# Nanobody substitutions at the surface of a bacterial endonuclease

The target is a bacterial endonuclease, possibly a single domain of it: MNKKFIQLAKDRNLLYRGGFLPYNPTLLEHARNLRKHATPEERKLWKFLKSLPIRVLRQRPIDHYIVDFYIPAQNTVIEIDGGQHFSEVGKQMDSTRTKTLELYDLKVLRYTNLEIISEFDAVCKLLYSEFALDR

The starting nanobody, numbered sequentially along its chain, is: QVKLQESGGGLVQPGESLTLSCAVSVRIFNKIVAGWYRQAPGKQREMVASIFGEDFTLYLDSVKGRFTVSRDNTKNTVKLQMNSLKPEDTAIYYCNALVGEDDRVYQYWGQGTQVTVSS

Predicted starting complex, target first:
């Protein structure tokens, strides 16, 4: 288990069992509801992400937040600005959420609803380049 | 171990067509991302076309509408139909696959096949 995350979990009142990042377990039901009621943009991006040969989790609790998409093997979060989390906590699109996720050394990729709607090929190419290594 | 074998390259005139084929030896073919990259002399290798699951393809902008990537899950092959070829399409074309295993992604490359479009 990561010592930094053990301390973060204590300090921030989170569940940490070593398999995944520390999280608030009271968010699990809300996360389930967000998956059930995904926006059109979330569904569109999910269809692409689940076609990748990498594990992607939707609406994952991390710390006291629910992130849109989490990729454990790449330590990466993908967020759609104006998604369901934006509608519920519009003020939390700020630096506080970003700083909190950075405590866990997460890479955060952000795309707007407009990019998902109007520039989807470009979004997919960028995401593909994050995982397709030319090495 | 995954093996990729390309075929179908050659010398053609501008405006002609070629079909590249890649035989992919994997156990679970429907769970891979497969496609084609190319590298011209003095240039970086670039993605030309990739196919993701059943519903998604991505193309390099300069080949959109001329090239078509497809997969045959029965024969475990990935094909690139190249129409209206131009001299700037001259390159070594590489088959590529991303394969997921044990929460890791592995990338595999073929040996390459030369496509030359005379000017």
């Amino acid at each position: 288990m990561n010592k930094k995350f053990i301390q973060l979990a204590k300090d921030r009142n989170l569940l940490y069992r070593g398999g995944f990042l520390p999280y608030n377990p009271t968010l699990l039901e809300h996360a389930r509801n967000l998956r059930k009621h995904a926006t059109p943009e979330e569904r569109k991006l999910w269809k692409f992400l689940k076609s990748l040969p990498i594990r992607v989790l939707r609406q994952r609790p991390i710390d006291h937040y629910i992130v849109d998409f989490y990729i454990p093997a790449q330590n990466t979060v993908i967020e759609i600005d104006g998604g369901q989390h934006f509608s519920e906590v519009g003020k939390q699109m700020d630096s506080t959420r970003t700083k909190t996720l950075e405590l866990y050394d997460l890479k955060v990729l952000r795309y707007t609803n407009l990019e998902i709607i109007s520039e989807f090929d470009a979004v997919c190419k960028l995401l593909y380049s994050e995982f397709a290594l030319d090495r | 171990q995954v093996k990729l074998q390309e075929s179908g390259g050659g010398l053609v005139q501008p405006g002609e067509s070629l079909t590249l084929s890649c035989a992919v030896s994997v156990r679970i073919f429907n769970k891979i991302v497969a496609g084609w990259y190319r590298q011209a002399p003095g240039k970086q290798r670039e993605m030309v076309a990739s196919i993701f699951g059943e519903d998604f393809t991505l193309y390099l902008d300069s080949v959109k509408g001329r090239f078509t990537v497809s997969r045959d899950n029965t024969k475990n092959t990935v094909k690139l139909q190249m129409n209206s070829l131009k001299p700037e399409d001259t390159a070594i074309y590489y088959c590529n696959a991303l394969v997921g295993e044990d929460d890791r992604v592995y990338q595999y490359w073929g040996q390459g096949t030369q496509v030359t479009v005379s000017s």

All structures and binding outcomes here come from computation, and none has been measured.

## The loops around target Pro53

Do S50V and V105P improve the binder's affinity? Yes, predicted affinity improves, and this becomes the parent sequence. Binder Val50 still packs against target Tyr128 but gives up serine's hydrogen bond. In CDR3, Val105 lay against target Pro53 and Ile54, whereas Pro105 meets Ile54 and Gln74. Binder Leu98 gains contact with target Pro53, and binder Asp103 with target Arg55. Proline may steady the loop, though the substitutions are not tested separately.

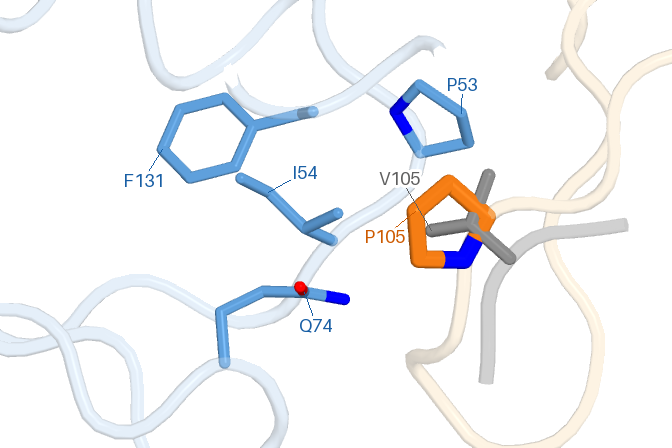
V105P beside target Pro53, Ile54, Gln74 and Phe131, with the old side chain gray, the new one orange and target residues blue. In every panel, a dashed line is a polar contact in that particular model; the description keeps to bonds found in a majority of the models.

Which direction does binding move with N30S and K31R in CDR1? Predicted binding stays about level, so the parent sequence stands. Neither asparagine nor serine at binder position 30 holds a steady contact. Lys31 grazes target Pro53, and Arg31 reaches along target Lys50, Leu52, Pro53 and Ile54, but only lightly.

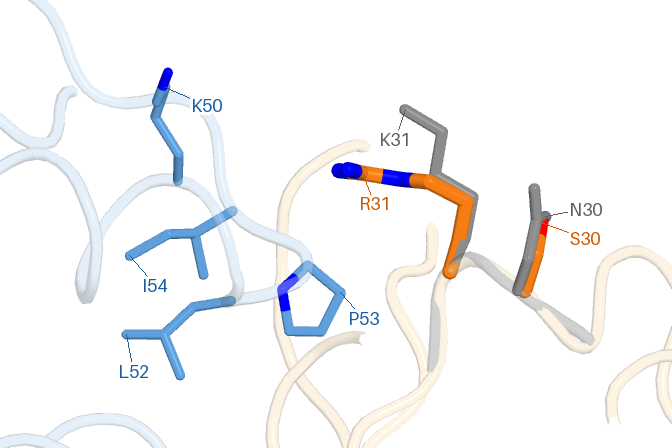
K31R and N30S with target Lys50, Leu52, Pro53 and Ile54.

## CDR2 and the target helices

What effect do L58P and L98I have? Predicted affinity falls sharply, and no reliable pose emerges. In the parent sequence, binder Leu58 rests on target Asp121, Cys124 and Lys125, and binder Leu98 on target Pro53, Tyr128 and Ala132. Proline could distort the CDR2 strand, and isoleucine's branching could fit poorly. Neither is kept.

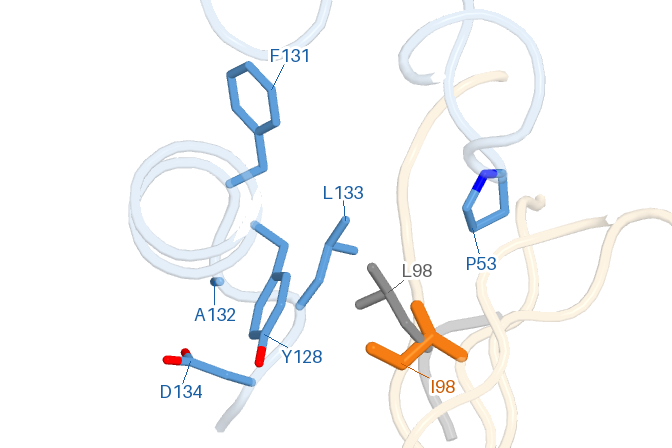
L98I with target Pro53, Tyr128, Phe131, Ala132, Leu133 and Asp134.

Can F56G and G100A improve affinity? No, predicted affinity drops, and both are discarded. Binder Phe56 covers target Phe48, Phe120 and Cys124, a hydrophobic patch that glycine leaves bare. Binder Ala100 presses on target Pro53, which glycine only brushed, but that apparently cannot compensate. Binder Phe52 also loses target Leu52 and Tyr128, and binder Tyr37 loses its hydrogen bond to Tyr128.

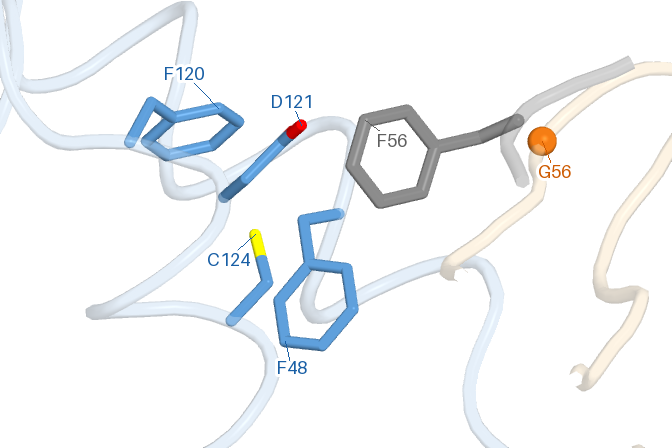
F56G with target Phe48, Phe120, Asp121 and Cys124.

Which way does binding go with G53P and L58F? Downward, by prediction, leaving the parent sequence in place. The binder's new Pro53 sits more firmly on target Ser51 than glycine did, and Phe58 adds target Phe48 to leucine's contacts. However, binder Phe56 trades target Phe120 and Cys124 for Lys47 and Ser51, and binder Lys64 loses its salt bridge to target Asp121. The added bulk seems to displace useful packing.

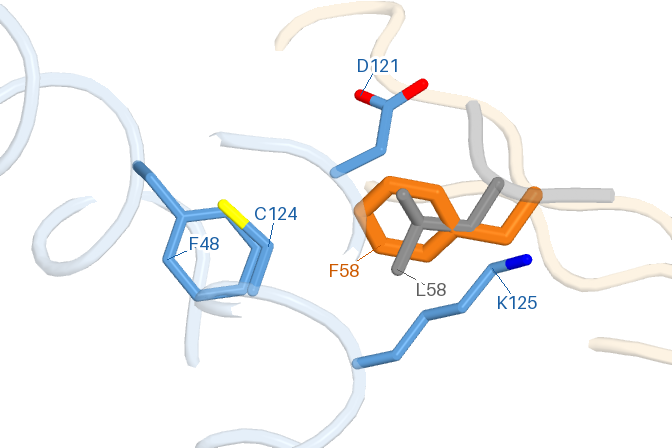
L58F with target Phe48, Asp121, Cys124 and Lys125.

## CDR1 and the neighbouring loops

How do K31R and V50S affect affinity? Predicted affinity increases, making this the new parent sequence. Where binder Lys31 grazed target Pro53, Arg31 hydrogen-bonds to the backbone of target Lys50, Leu52 and Ile54. Its guanidinium group is well suited to exposed carbonyls. The restored binder Ser50 touches target Tyr128 more lightly than valine did, and binder Pro105 gains target Leu133. Since K31R made no clear difference alongside Ser30 and Val50, its value may depend on its surroundings.

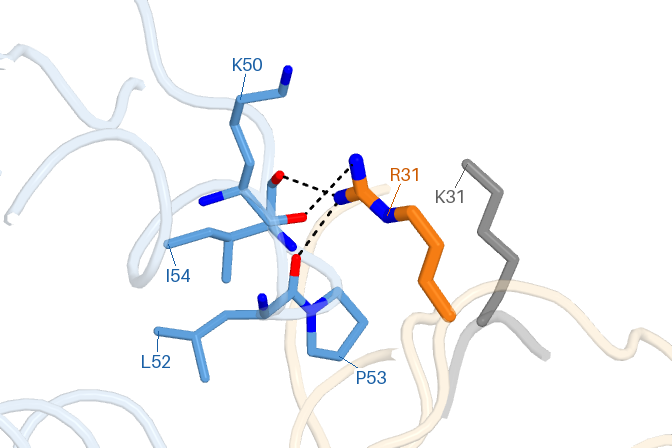
K31R with target Lys50, Leu52, Pro53 and Ile54.

Is affinity improved by R31I and Y106D? No, predicted affinity drops steeply, with no dependable pose, and the pair is set aside. An isoleucine side chain cannot supply binder Arg31's hydrogen bonds to the target backbone. Aspartate lacks the broad ring that binder Tyr106 lays against target Leu133 and Arg135. Either loss could matter.

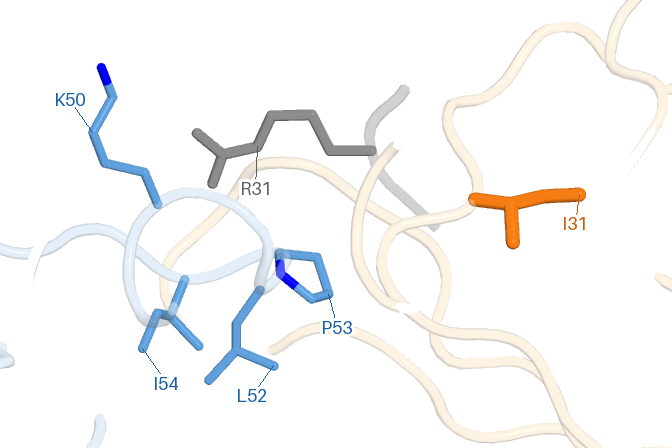
R31I, laid onto the earlier design's pose, with target Lys50, Leu52, Pro53 and Ile54.

Where does binding move with V99W and Y106E? Predicted binding moves down, so the parent sequence stays. Binder Trp99, despite its size, only skims target Pro53, as valine did. Binder Glu106 barely reaches target Leu133 and loses tyrosine's packing on Arg135, so an opposite charge seems a poor replacement for the ring. The salt bridge from binder Glu101 to Arg135 disappears, as does the Tyr37 bond to target Tyr128.

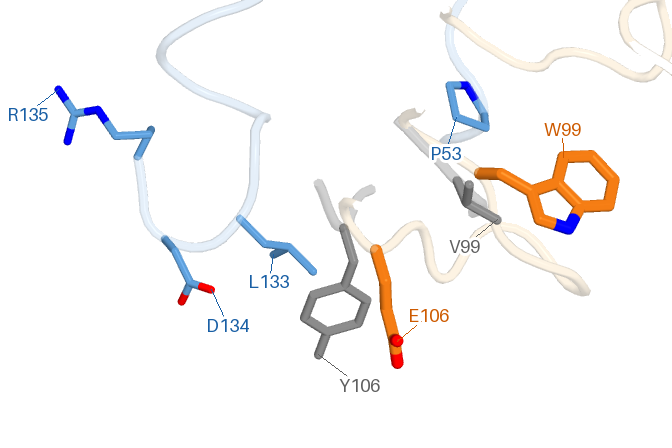
Y106E and V99W with target Pro53, Leu133, Asp134 and Arg135.

What do V33M and L58H do to affinity? Predicted affinity decreases greatly, and neither is retained. Binder Val33 fits against target Leu52 and Tyr128, while the longer methionine meets Pro53, Tyr128 and Leu133. Binder His58 leaves leucine's site on target Asp121, Cys124 and Lys125 for Tyr128. Binder Met47 and Tyr59 both lose target Lys125, suggesting that the nanobody has shifted along this helix.

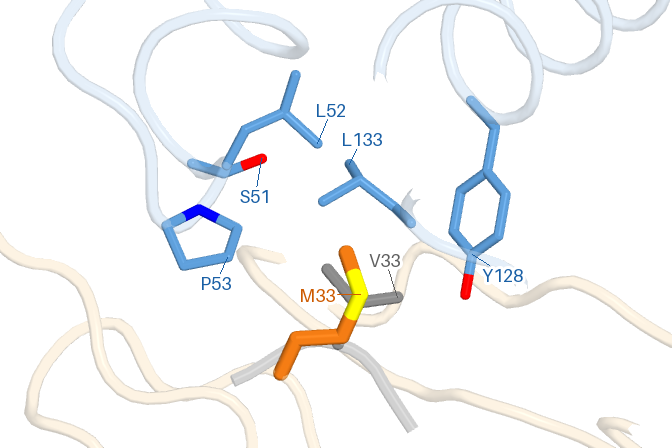
V33M with target Ser51, Leu52, Pro53, Tyr128 and Leu133.

## The tip of CDR3

Do D103L and P105V strengthen binding? No, predicted binding is much weaker, and the parent sequence is unchanged. Binder Leu103 packs on target Arg55 as aspartate did, but without a complementary charge. In the parent sequence, Pro105 nestles among target Pro53, Ile54, Phe131 and Leu133 and makes a backbone hydrogen bond with Leu133. Valine keeps only Pro53 and Ile54, and binder Glu101 and Arg104 lose their holds on the target's tail.

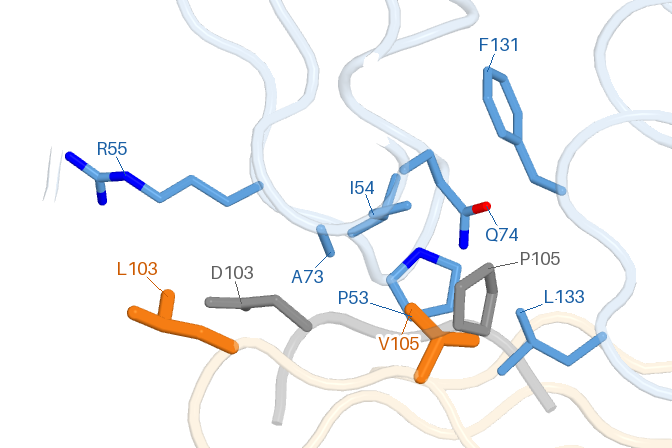
P105V and D103L with target Pro53, Ile54, Arg55, Ala73, Gln74, Phe131 and Leu133.

In which direction do D103W and P105F take binding? Far downward in the prediction, so both are dropped. Binder Trp103 still lies against target Arg55. Binder Phe105 reaches target Ile54, Gln74 and Phe131 but loses Pro53 and Leu133, including the backbone bond. Proline's shape may matter more than hydrophobic size, although both steps that replace it also remove the charge of Asp103.

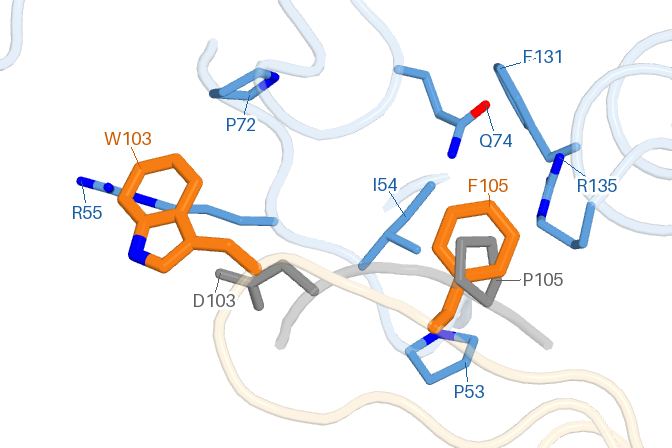
P105F and D103W with target Pro53, Ile54, Arg55, Pro72, Gln74, Phe131 and Arg135.

## The hydrophobic centre

What is the effect of F52S and Y108D? Predicted affinity decreases severely, the pose becomes uncertain, and the parent sequence remains. Binder Phe52 fills the space between target Phe48, Leu52 and Tyr128, which a small polar serine probably cannot do. Aspartate also removes the ring that binder Tyr108 sets against target Arg135.

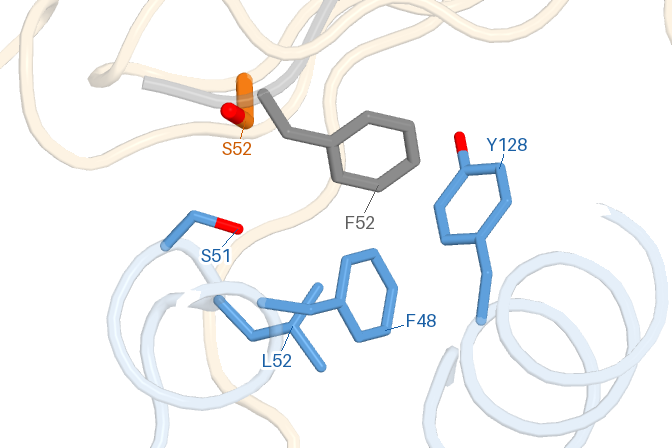
F52S, laid onto the earlier design's pose, with target Phe48, Ser51, Leu52 and Tyr128.

Might R31L and F56Y raise affinity? No, predicted affinity is far lower, without a trustworthy pose, and neither goes forward. Leucine, like isoleucine, cannot reproduce the hydrogen bonds of binder Arg31. Tyrosine adds a hydroxyl where binder Phe56 meets target Phe48, Phe120 and Cys124. Burying that group could be costly, but this step cannot separate it from the loss of arginine.

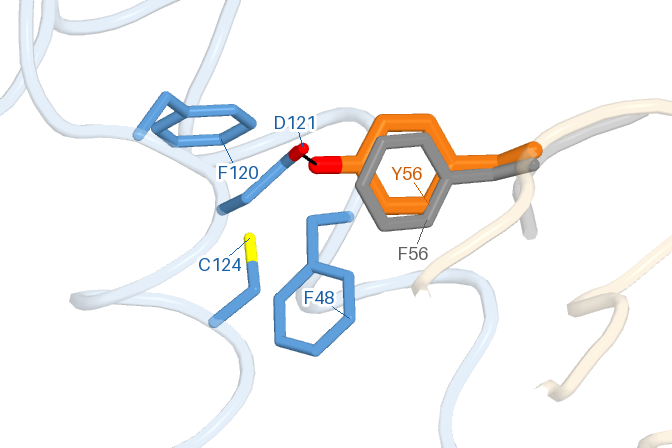
F56Y with target Phe48, Phe120, Asp121 and Cys124.

Which way do L98Q and G100V move binding? Predicted binding moves steeply down, again with no settled pose, and the pair is left behind. Glutamine brings a polar amide to binder Leu98's nonpolar site among target Pro53, Tyr128 and Ala132. Valine may crowd the loop where binder Gly100 just brushes target Pro53.

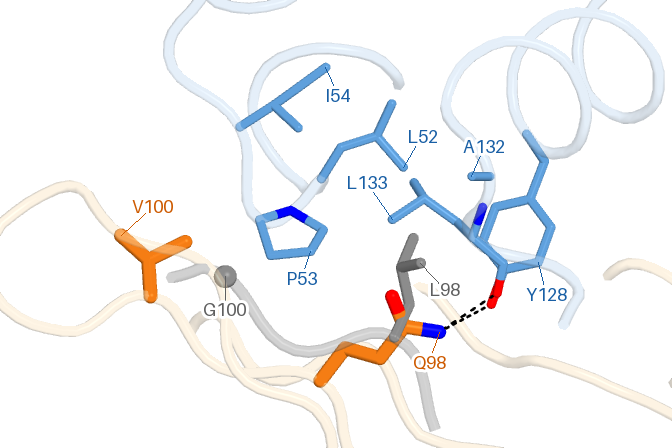
L98Q and G100V with target Leu52, Pro53, Ile54, Tyr128, Ala132 and Leu133.

## CDR3 along the target's tail

How does affinity respond to R104L and Y108L? Predicted affinity decreases by a large margin, so the parent sequence holds. Binder Arg104 packs on target Ala73 and Leu133, and binder Tyr108 on target Arg135, but neither leucine finds a steady contact. Binder Gln107 gains a hydrogen bond to the backbone of target Ala132, while Glu101 loses its salt bridge. Reach and shape appear to count for more here than hydrophobicity.

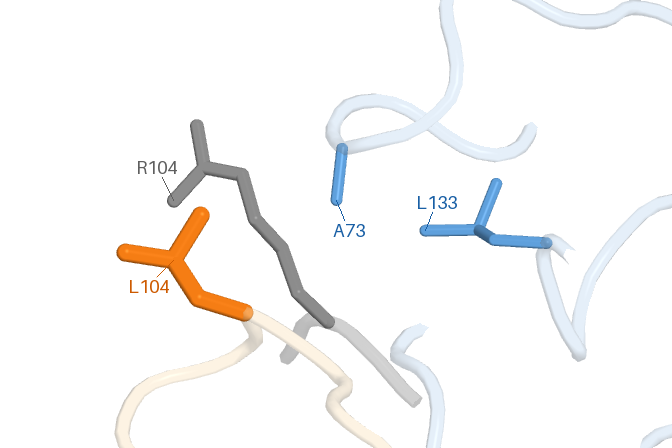
R104L with target Ala73 and Leu133.

Do R104G and Y106W improve affinity? No, predicted affinity drops, and they are not kept. Binder Gly104 loses arginine's contact with target Leu133 and hardly touches Ala73. Binder Trp106 retains target Arg135 but exchanges Leu133 for Asp134. New hydrogen bonds from binder Gln107 and Trp109 apparently fail to offset the loss of Asp103 on target Arg55, Pro105 on target Pro53, and the Tyr37 bond to target Tyr128.

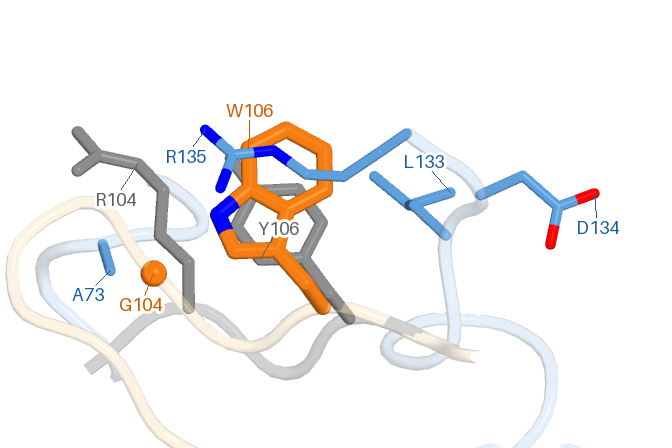
Y106W and R104G with target Ala73, Leu133, Asp134 and Arg135.

## What this target wants from a binder

The best design carries K31R and V105P, with position 50 back to serine. It is predicted to bind far better than the start, with a confidently modelled interface: QVKLQESGGGLVQPGESLTLSCAVSVRIFNRIVAGWYRQAPGKQREMVASIFGEDFTLYLDSVKGRFTVSRDNTKNTVKLQMNSLKPEDTAIYYCNALVGEDDRPYQYWGQGTQVTVSS

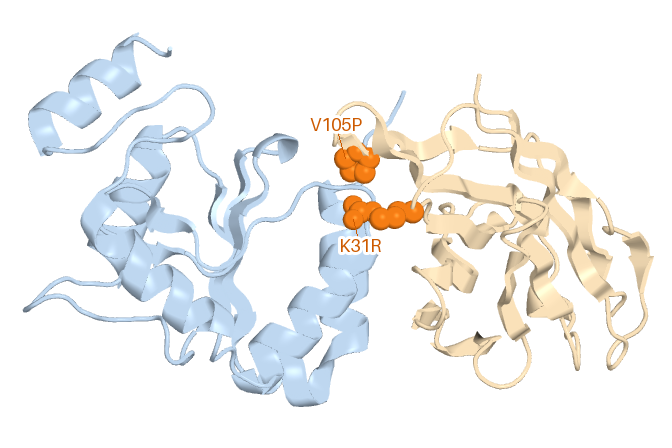
The whole final complex, with the target pale blue, the binder pale orange and side chains that differ from the start as orange spheres.

The predictions favor a closely fitted hydrophobic centre. Binder Val33, Phe52 and Leu98 surround target Tyr128, which hydrogen-bonds to binder Tyr37 and Asn96. Nearby, a phenyl ring at binder position 56 covers target Phe48, Phe120 and Cys124, and leucine at 58 lies along the helix. Binder Asp61 and Lys64 pair with target Lys125 and Asp121.

At the edges, the predictions favor arginine at binder position 31, donating hydrogen bonds to the target backbone, and proline at 105, with backbone bonds from Pro105 and Gln107 to target Leu133. The long Arg104 side chain, the rings of Tyr106 and Tyr108, and the Glu101 salt bridge hold the target's tail from Leu133 to Arg135.

The predictions disfavor shrinking the aromatic contacts, placing polar groups in the centre, swapping Arg31 for a hydrophobic residue, and adding bulk that shifts neighbouring contacts. Because the substitutions come in pairs, each preference at a single position remains an inference.